Client: A binder must shed water to grip a surface that mixes greasy and charged side chains. How is that managed on this HxlR family transcriptional regulator from Pseudomonadota?

The target: MTEDVRSPPADVFKEACISRRILESLADKWALLLIHRLASGPARTAELRRCIGGISEKMLIQTLRRLERNGFVVRRSFNEVPPRVEYSLTALGASLSEPIRAFDTWVERNIAAVTAAQQAFDGRKD

The starting 64-residue minibinder: GLEAFLNLPKEQRKRIARAIIDSYLAQVEEDQRREKRGEPIEPITKESKGAFFIALLVELALSN

A model of the two together, with the target as the first chain:
């Protein structure tokens, strides 16, 4: 009776349940940056474009639509003139912000060392 | 961090993601060996699990 893993708990991230297409979409450069930025709070497209250098409006909307379709982002429209539209993370999307932050931190600490080690290994061909 | 990583050349991104994955898997294998020997193991941190997960996503996306 020591085995409580009838399969990993649902909050263990259900990696095996996500299709390869969804995973590829999520690992897209723009998708990761958008989730990372939205972890700080809701944002409008103009704000997101300013924060993510180099993204076109077309690519931004395409990526947001993909994230919304996959359940990571929600779009909210406010009754204003002109109408205000904001995007925010769902609970599922927010669950990704911690791993993304962890990856960001790991890379910040280690990228120079990893790069140096790889270069040294590649130069050692015996 | 994340933005700097995503601006690296594709091959370097692959190597870094693989390094993270391999490091995590080596930790898991060592923990399994220690457990079989009855030795104490330290819980894998949430930070390490998160970095591993994102590295898997990155490697998956780059294999297209």
């Amino acid at each position: 009776m020591t085995e409580d893993v009838r399969s990993p708990p649902a909050d263990v991230f259900k990696e095996a349940c996500i299709s390869r297409r969804i995973l590829e979409s999520l690992a897209d450069k723009w998708a990761l940056l958008l989730i990372h930025r939205l972890a700080s709070g809701p944002a409008r497209t103009a704000e997101l474009r300013r924060c993510i250098g180099g993204i076109s409006e077309k690519m931004l909307i395409q990526t947001l639509r993909r994230l919304e379709r996959n359940g990571f982002v929600v779009r909210r429209s406010f009754n204003e003139v002109p109408p205000r539209v904001e995007y925010s993370l769902t609970a599922l999307g927010a669950s990704l912000s911690e791993p993304i932050r962890a990856f960001d931190t790991w890379v910040e600490r280690n990228i120079a060392a990893v790069t140096a080690a790889q270069q040294a290994f590649d130069g050692r061909k015996d | 961090g994340l933005e700097a990583f995503l601006n690296l050349p594709k091959e370097q991104r692959k190597r870094i993601a693989r390094a993270i994955i391999d490091s995590y898997l080596a930790q898991v294998e060592e923990d399994q060996r220690r457990e079989k020997r009855g030795e104490p193991i330290e819980p894998i941190t949430k930070e390490s699990k998160g970095a591993f997960f994102i590295a898997l996503l990155v490697e998956l996306a780059l294999s297209n």

Consultant: The site sets leucines and aromatic rings beside lysine, arginine and acidic residues, and the binder meets it with three helices. All structures and binding outcomes here are computed predictions, not measurements.

Client: What comes of arginine in place of both binder Gln32, in helix 2, and Lys49, in helix 3?

Consultant: The pair is predicted to be neutral, so the starting design remains the current lead. Neither original residue holds a steady contact. Arg32 reaches target Arg6, Arg49 finds no partner, and binder Leu60 loses target Arg20.

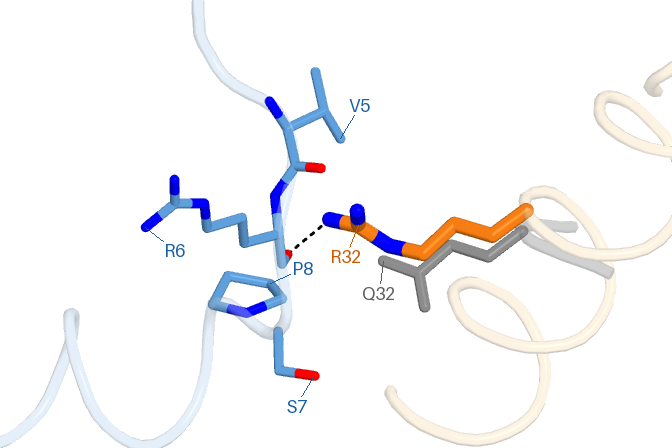
Arginine in place of Gln32 near target Arg6, with the old side chain gray, the new orange and target residues blue. Throughout, dashed lines are the polar contacts of just the one model drawn; the text goes by what most predictions agree on, which may be fewer bonds.

Client: And lysine in place of both Gln12 and Leu60, with serine in place of Ala61?

Consultant: Predicted affinity is about unchanged, and the edits are dropped. Late in helix 3, Lys60 keeps target Leu23 but loses Arg20 and Glu24, while Ser61 meets target Ala27 as alanine does. Lys12 only grazes the target.

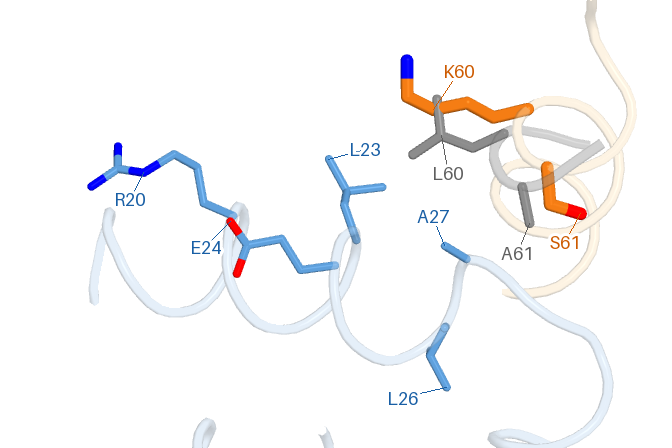
Lysine in place of Leu60 and serine in place of Ala61, near target Leu23 and Ala27.

Client: What about one edit per helix: alanine in place of Leu2, lysine in place of Ile20 and aspartate in place of Phe53?

Consultant: This mutant ranks lower and has no reliable placement. The original residues cover hydrophobic target side chains, including Leu32, Phe103, Trp106 and Leu96. Shrinking one and charging two plausibly spoils that burial.

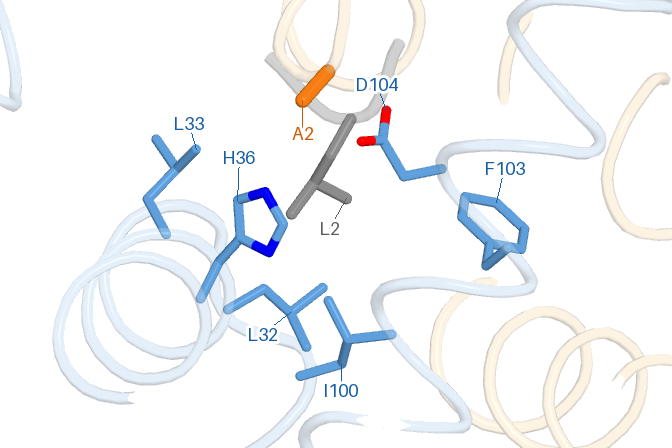
Alanine in place of Leu2, overlaid on the earlier pose near target Leu32, Leu33 and Phe103.

Client: How about phenylalanine in place of both Glu3 and Leu6, in helix 1, with arginine in place of Gln32?

Consultant: Predicted affinity is far higher, and this becomes the current lead. Phe3 keeps glutamate's contact with target Leu33 and adds Ile52. Phe6, like leucine, lies against target Lys29, Leu32 and Leu33. Arg32 has no lasting contact, so I infer that the rings cover this largely nonpolar patch better, though no edit is isolated.

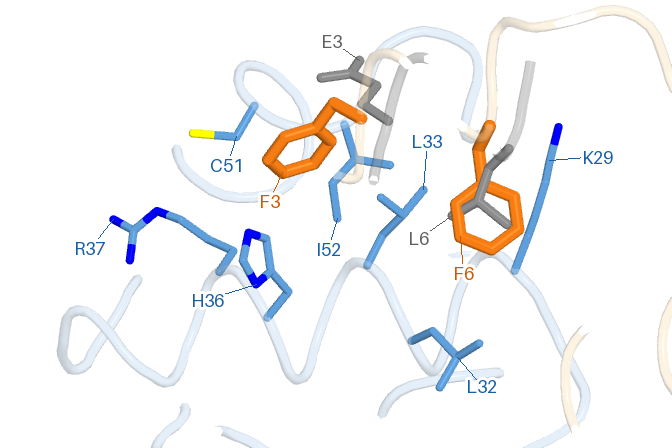
Phenylalanine in place of Glu3 and Leu6, near target Lys29, Leu33 and Ile52.

Client: Then leucine in place of Phe6, with alanine in place of Gly50 in helix 3?

Consultant: That ranks far lower, with no dependable pose. It removes the ring from target Leu32 and Leu33 and adds a methyl where glycine skims target Pro99 and Ala102. Lost packing or crowding could be responsible.

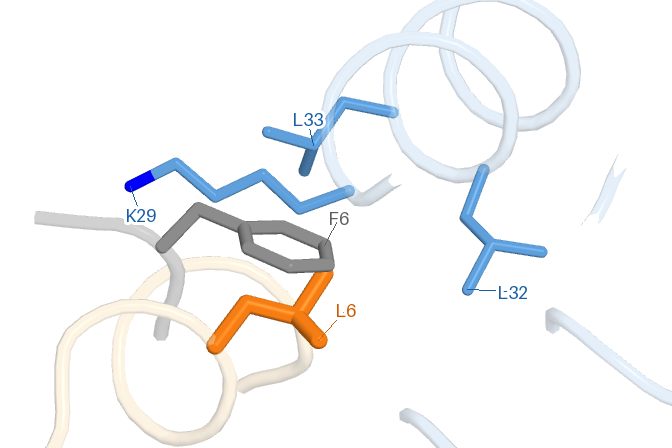
Leucine in place of Phe6, near target Lys29, Leu32 and Leu33.

Client: What of serine in place of the N-terminal Gly1, with lysine in place of Leu60?

Consultant: The mutant is superior by the score and becomes the current lead. Ser1 trades glycine's backbone hydrogen bond to target Glu108 for light contact with His36, Asp104 and Glu108. Lys60 keeps target Ala27 and adds Leu23, perhaps through its hydrocarbon stem. Neither edit can take sole credit.

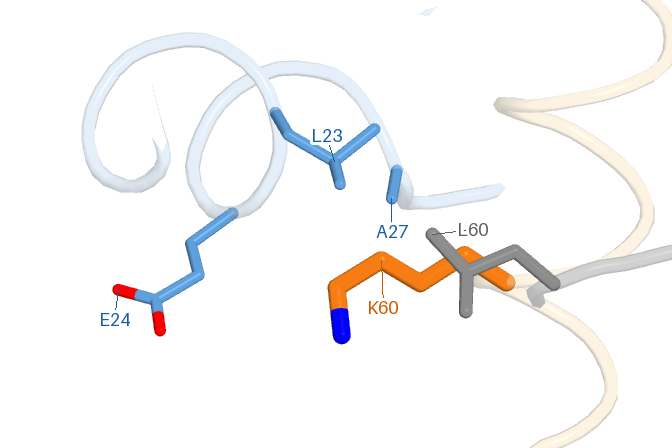
Lysine in place of Leu60, near target Leu23, Glu24 and Ala27.

Client: Take methionine in place of both Glu35 and Gly50, with valine in place of Phe53.

Consultant: Together they are predicted to be strongly deleterious. Met50 gains packing against target Glu98 and Pro99, but the shorter Val53 loses target Ile18, and position 35 stays uninvolved. The new contacts apparently fail to offset lost packing or crowding.

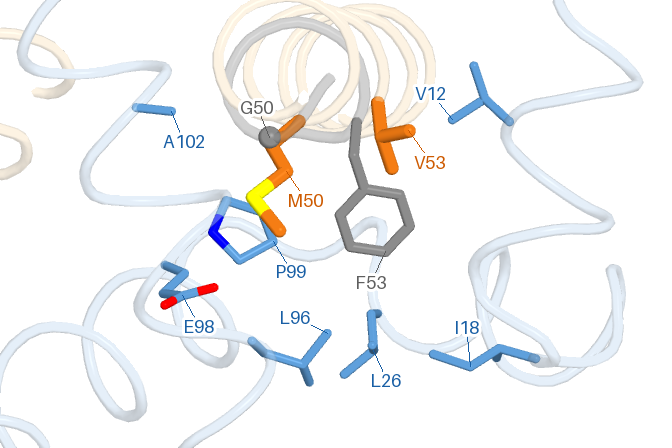
Valine in place of Phe53 and methionine in place of Gly50, near target Ile18 and Pro99.

Client: And glycine in place of Ser1, alanine in place of Arg32 and asparagine in place of Ala61?

Consultant: Predicted affinity is much lower. Asn61 adds hydrogen bonds to the backbone of target Leu26 and Ala27, and Gly1 regains target Glu108. However, Ala32 leaves target Arg6, and helix 1 loses some packing on target Leu32, His36 and Cys51. Hydrogen bonds must repay the cost of displacing water, and these may not.

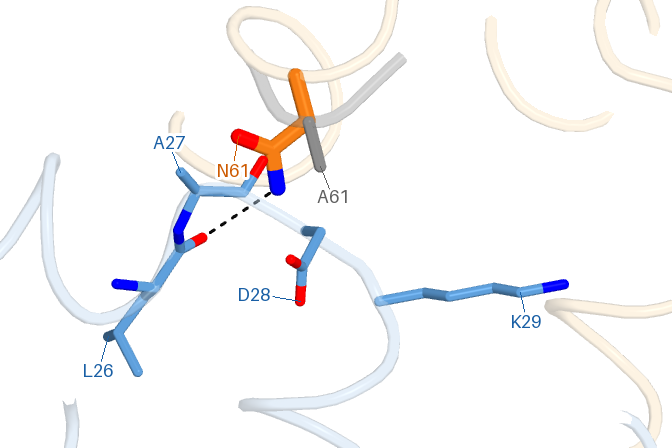
Asparagine in place of Ala61, near target Leu26 and Ala27.

Client: What follows from asparagine in place of Leu2 and leucine in place of Ala51?

Consultant: It is inferior by the score. Leu2 nestles among target Leu32, Leu33, His36 and Phe103, whereas polar Asn2 merely brushes Asp104, a likely cost. In helix 3, position 51 shifts from target Ala102 to Phe103.

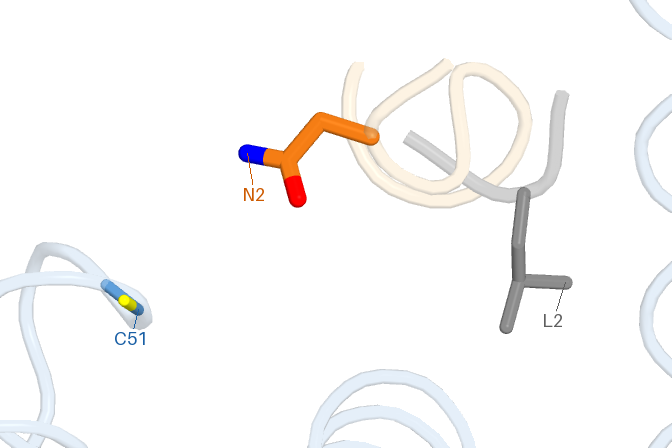
Asparagine in place of Leu2, with the old binder overlaid on the new pose and target Cys51 drawn.

Client: And valine in place of Leu2, with threonine in place of Ser23 in helix 2?

Consultant: This ranks lower. Val2 retains target His36 and the backbone bond to Asp104 and gains Ile100, but loses Leu32, Leu33 and Phe103, suggesting it is too short. Position 23 grazes target Trp106 either way.

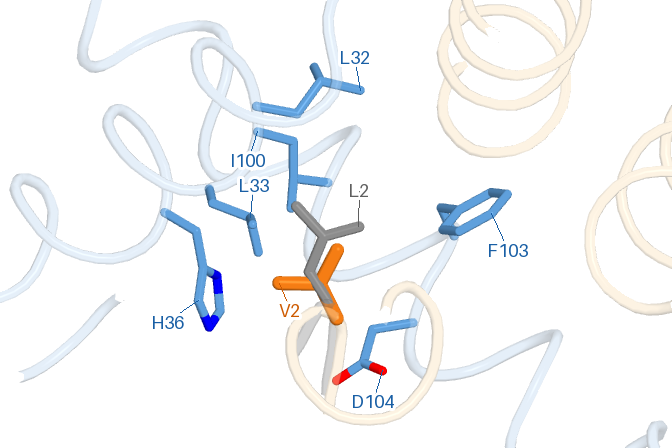
Valine in place of Leu2, near target His36, Ile100 and Phe103.

Client: Consider glycine in place of Ser1, phenylalanine in place of Val28 and glutamine in place of Arg32.

Consultant: The combination is predicted to be deleterious. In helix 2, Phe28 reaches target Pro8 and Gln32 leaves target Arg6, while Gly1 bonds to target Glu108 again. Binder Leu2 and Leu57 both lose target Leu32, which may outweigh the gains.

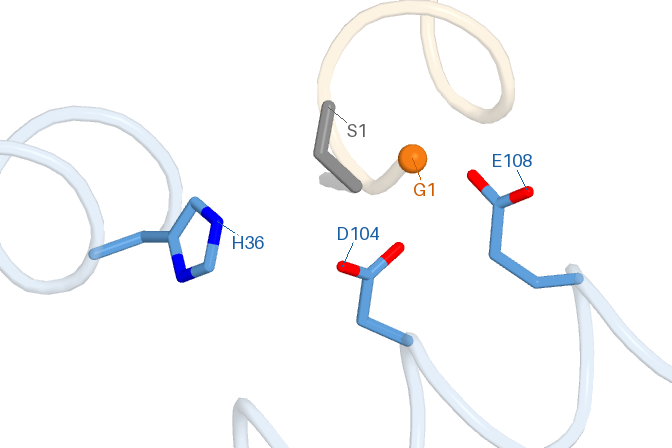
Glycine in place of Ser1, near target His36, Asp104 and Glu108.

Client: What about lysine in place of Arg15, tyrosine in place of Gly50 and phenylalanine in place of Leu57?

Consultant: Predicted affinity is far lower, and the pose is uncertain. In the current lead, Arg15 forms a salt bridge from helix 2 to target Asp122, and Leu57 fits among target Leu23, Leu26, Ala27 and Leu32. Either new ring might overcrowd helix 3's binding face.

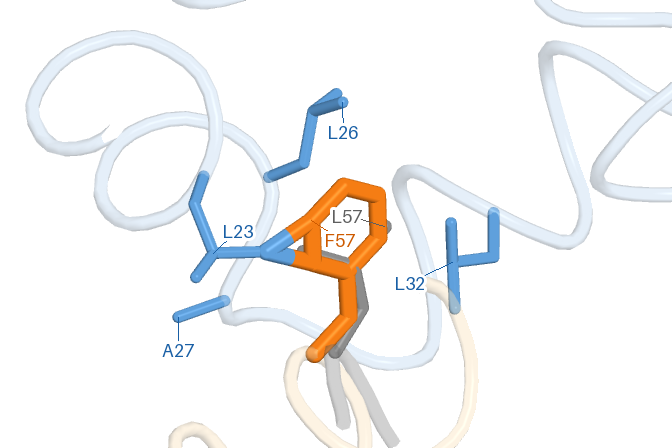
Phenylalanine in place of Leu57, near target Leu23, Leu26 and Leu32.

Client: And serine in place of Gly50, with leucine in place of Ile54?

Consultant: It ranks far lower and cannot be placed reliably. Ile54 rests on target Pro99, Ile100 and Phe103, one turn from Gly50. Leucine preserves hydrophobicity, so shape at 54 or room at 50 probably matters.

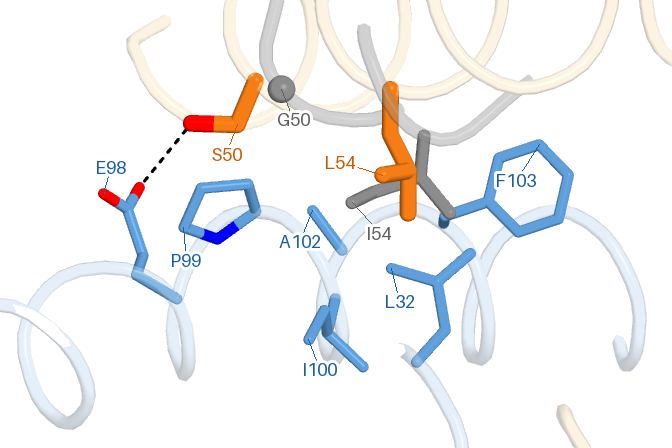
Leucine in place of Ile54 and serine in place of Gly50, near target Pro99 and Phe103.

Client: How do arginine in place of Phe6 and tyrosine in place of Lys46 fare?

Consultant: They are far inferior by the score. Arg6 loses target Leu32 and brings positive charge close to target Lys29. Tyr46 gives up a salt bridge from helix 3 to target Glu98. Both look electrostatically unfavorable.

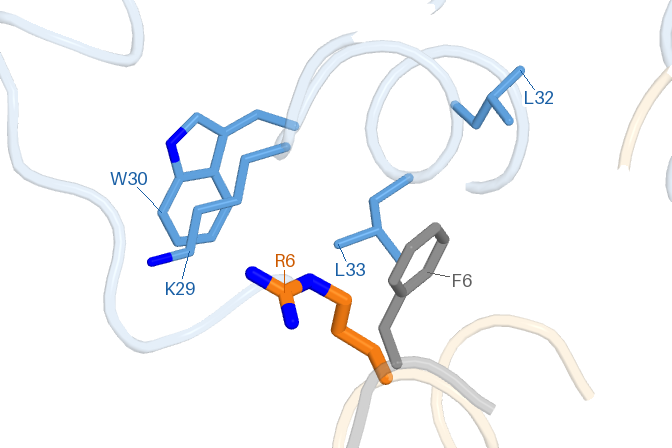
Arginine in place of Phe6, near target Lys29 and Leu33.

Client: And tryptophan in place of Phe6, with arginine in place of Leu56?

Consultant: That is predicted to be strongly deleterious. Trp6 keeps target Lys29 and Leu33 but loses Leu32, so the larger ring may fit poorly. Arg56 swaps a faint contact with target Val12 for others with Phe13 and Ile18, nonpolar neighbors for a charge.

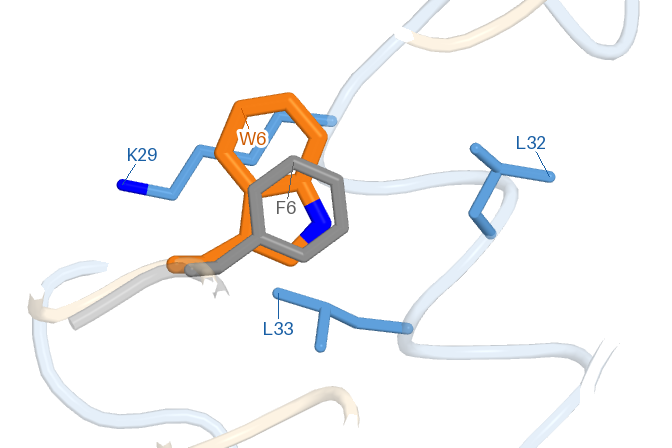
Tryptophan in place of Phe6, near target Lys29, Leu32 and Leu33.

Client: What of leucine in place of both Phe3 and Phe6, with proline in place of Lys46?

Consultant: The mutant ranks far lower, without a trustworthy pose. Both rings over target Leu33 are gone, as is the charge that pairs with target Glu98. Proline may also disturb helix 3.

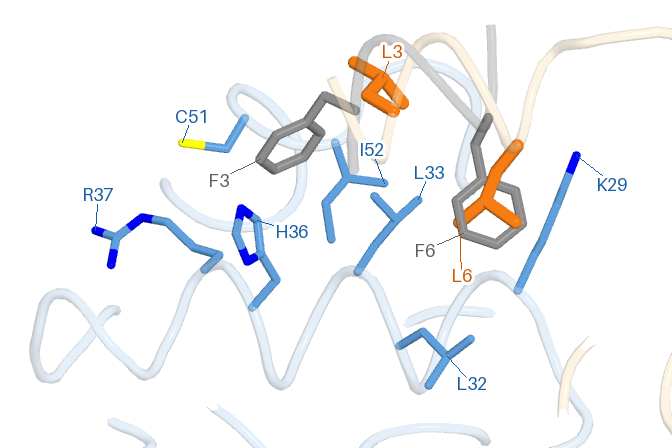
Leucine in place of Phe3 and Phe6, near target Leu32, Leu33 and Ile52.

Client: And aspartate in place of Glu35, isoleucine in place of Phe52 and phenylalanine in place of Leu56?

Consultant: Predicted affinity is much lower. Helix 3 positions 52 and 56 both move from target Val12 to Pro9, while position 35 still lacks a partner. The contacts do not explain so large a drop.

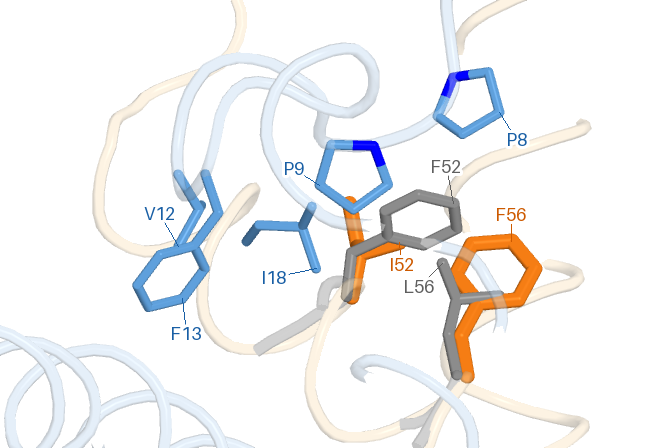
Phenylalanine in place of Leu56 and isoleucine in place of Phe52, near target Pro9 and Val12.

Client: Which design is best overall?

Consultant: The current lead, which carries Ser1, Phe3, Phe6, Arg32 and Lys60. It ranks far higher than the start, and its interface is confidently predicted.

Its sequence: SLFAFFNLPKEQRKRIARAIIDSYLAQVEEDRRREKRGEPIEPITKESKGAFFIALLVEKALSN

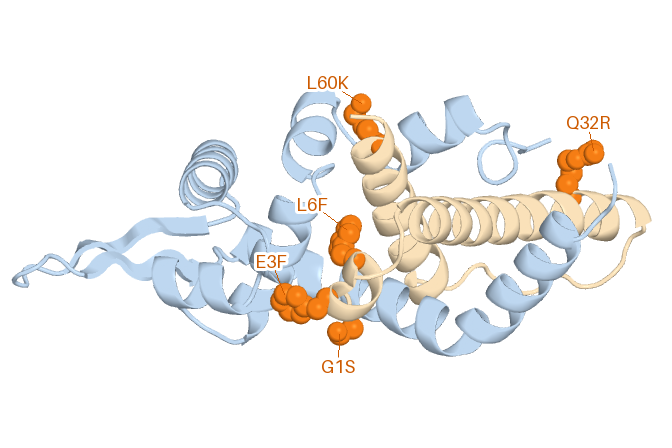
The final complex, with the target pale blue, the binder pale orange and side chains differing from the start as orange spheres.

Client: So what does this target want from a binder?

Consultant: The edits come in groups, so single-position preferences are inferences. In helix 1, the predictions favor leucine at 2 and phenylalanine at 3 and 6, covering the patch around target Leu32 and Leu33. In helix 3, they favor glycine at 50 beside target Pro99, phenylalanine at 52 and 53, isoleucine at 54 against target Phe103, and leucine at 57 among the target's leucines. Binder Arg15 and Lys46 supply salt bridges to target Asp122 and Glu98, and binder Ser1 and Lys60 are favored as a pair.

The predictions disfavor short or polar residues at binder position 2, positive charge or a larger ring at 6, added bulk at 50, and new hydrogen bonds that come at the expense of hydrophobic packing.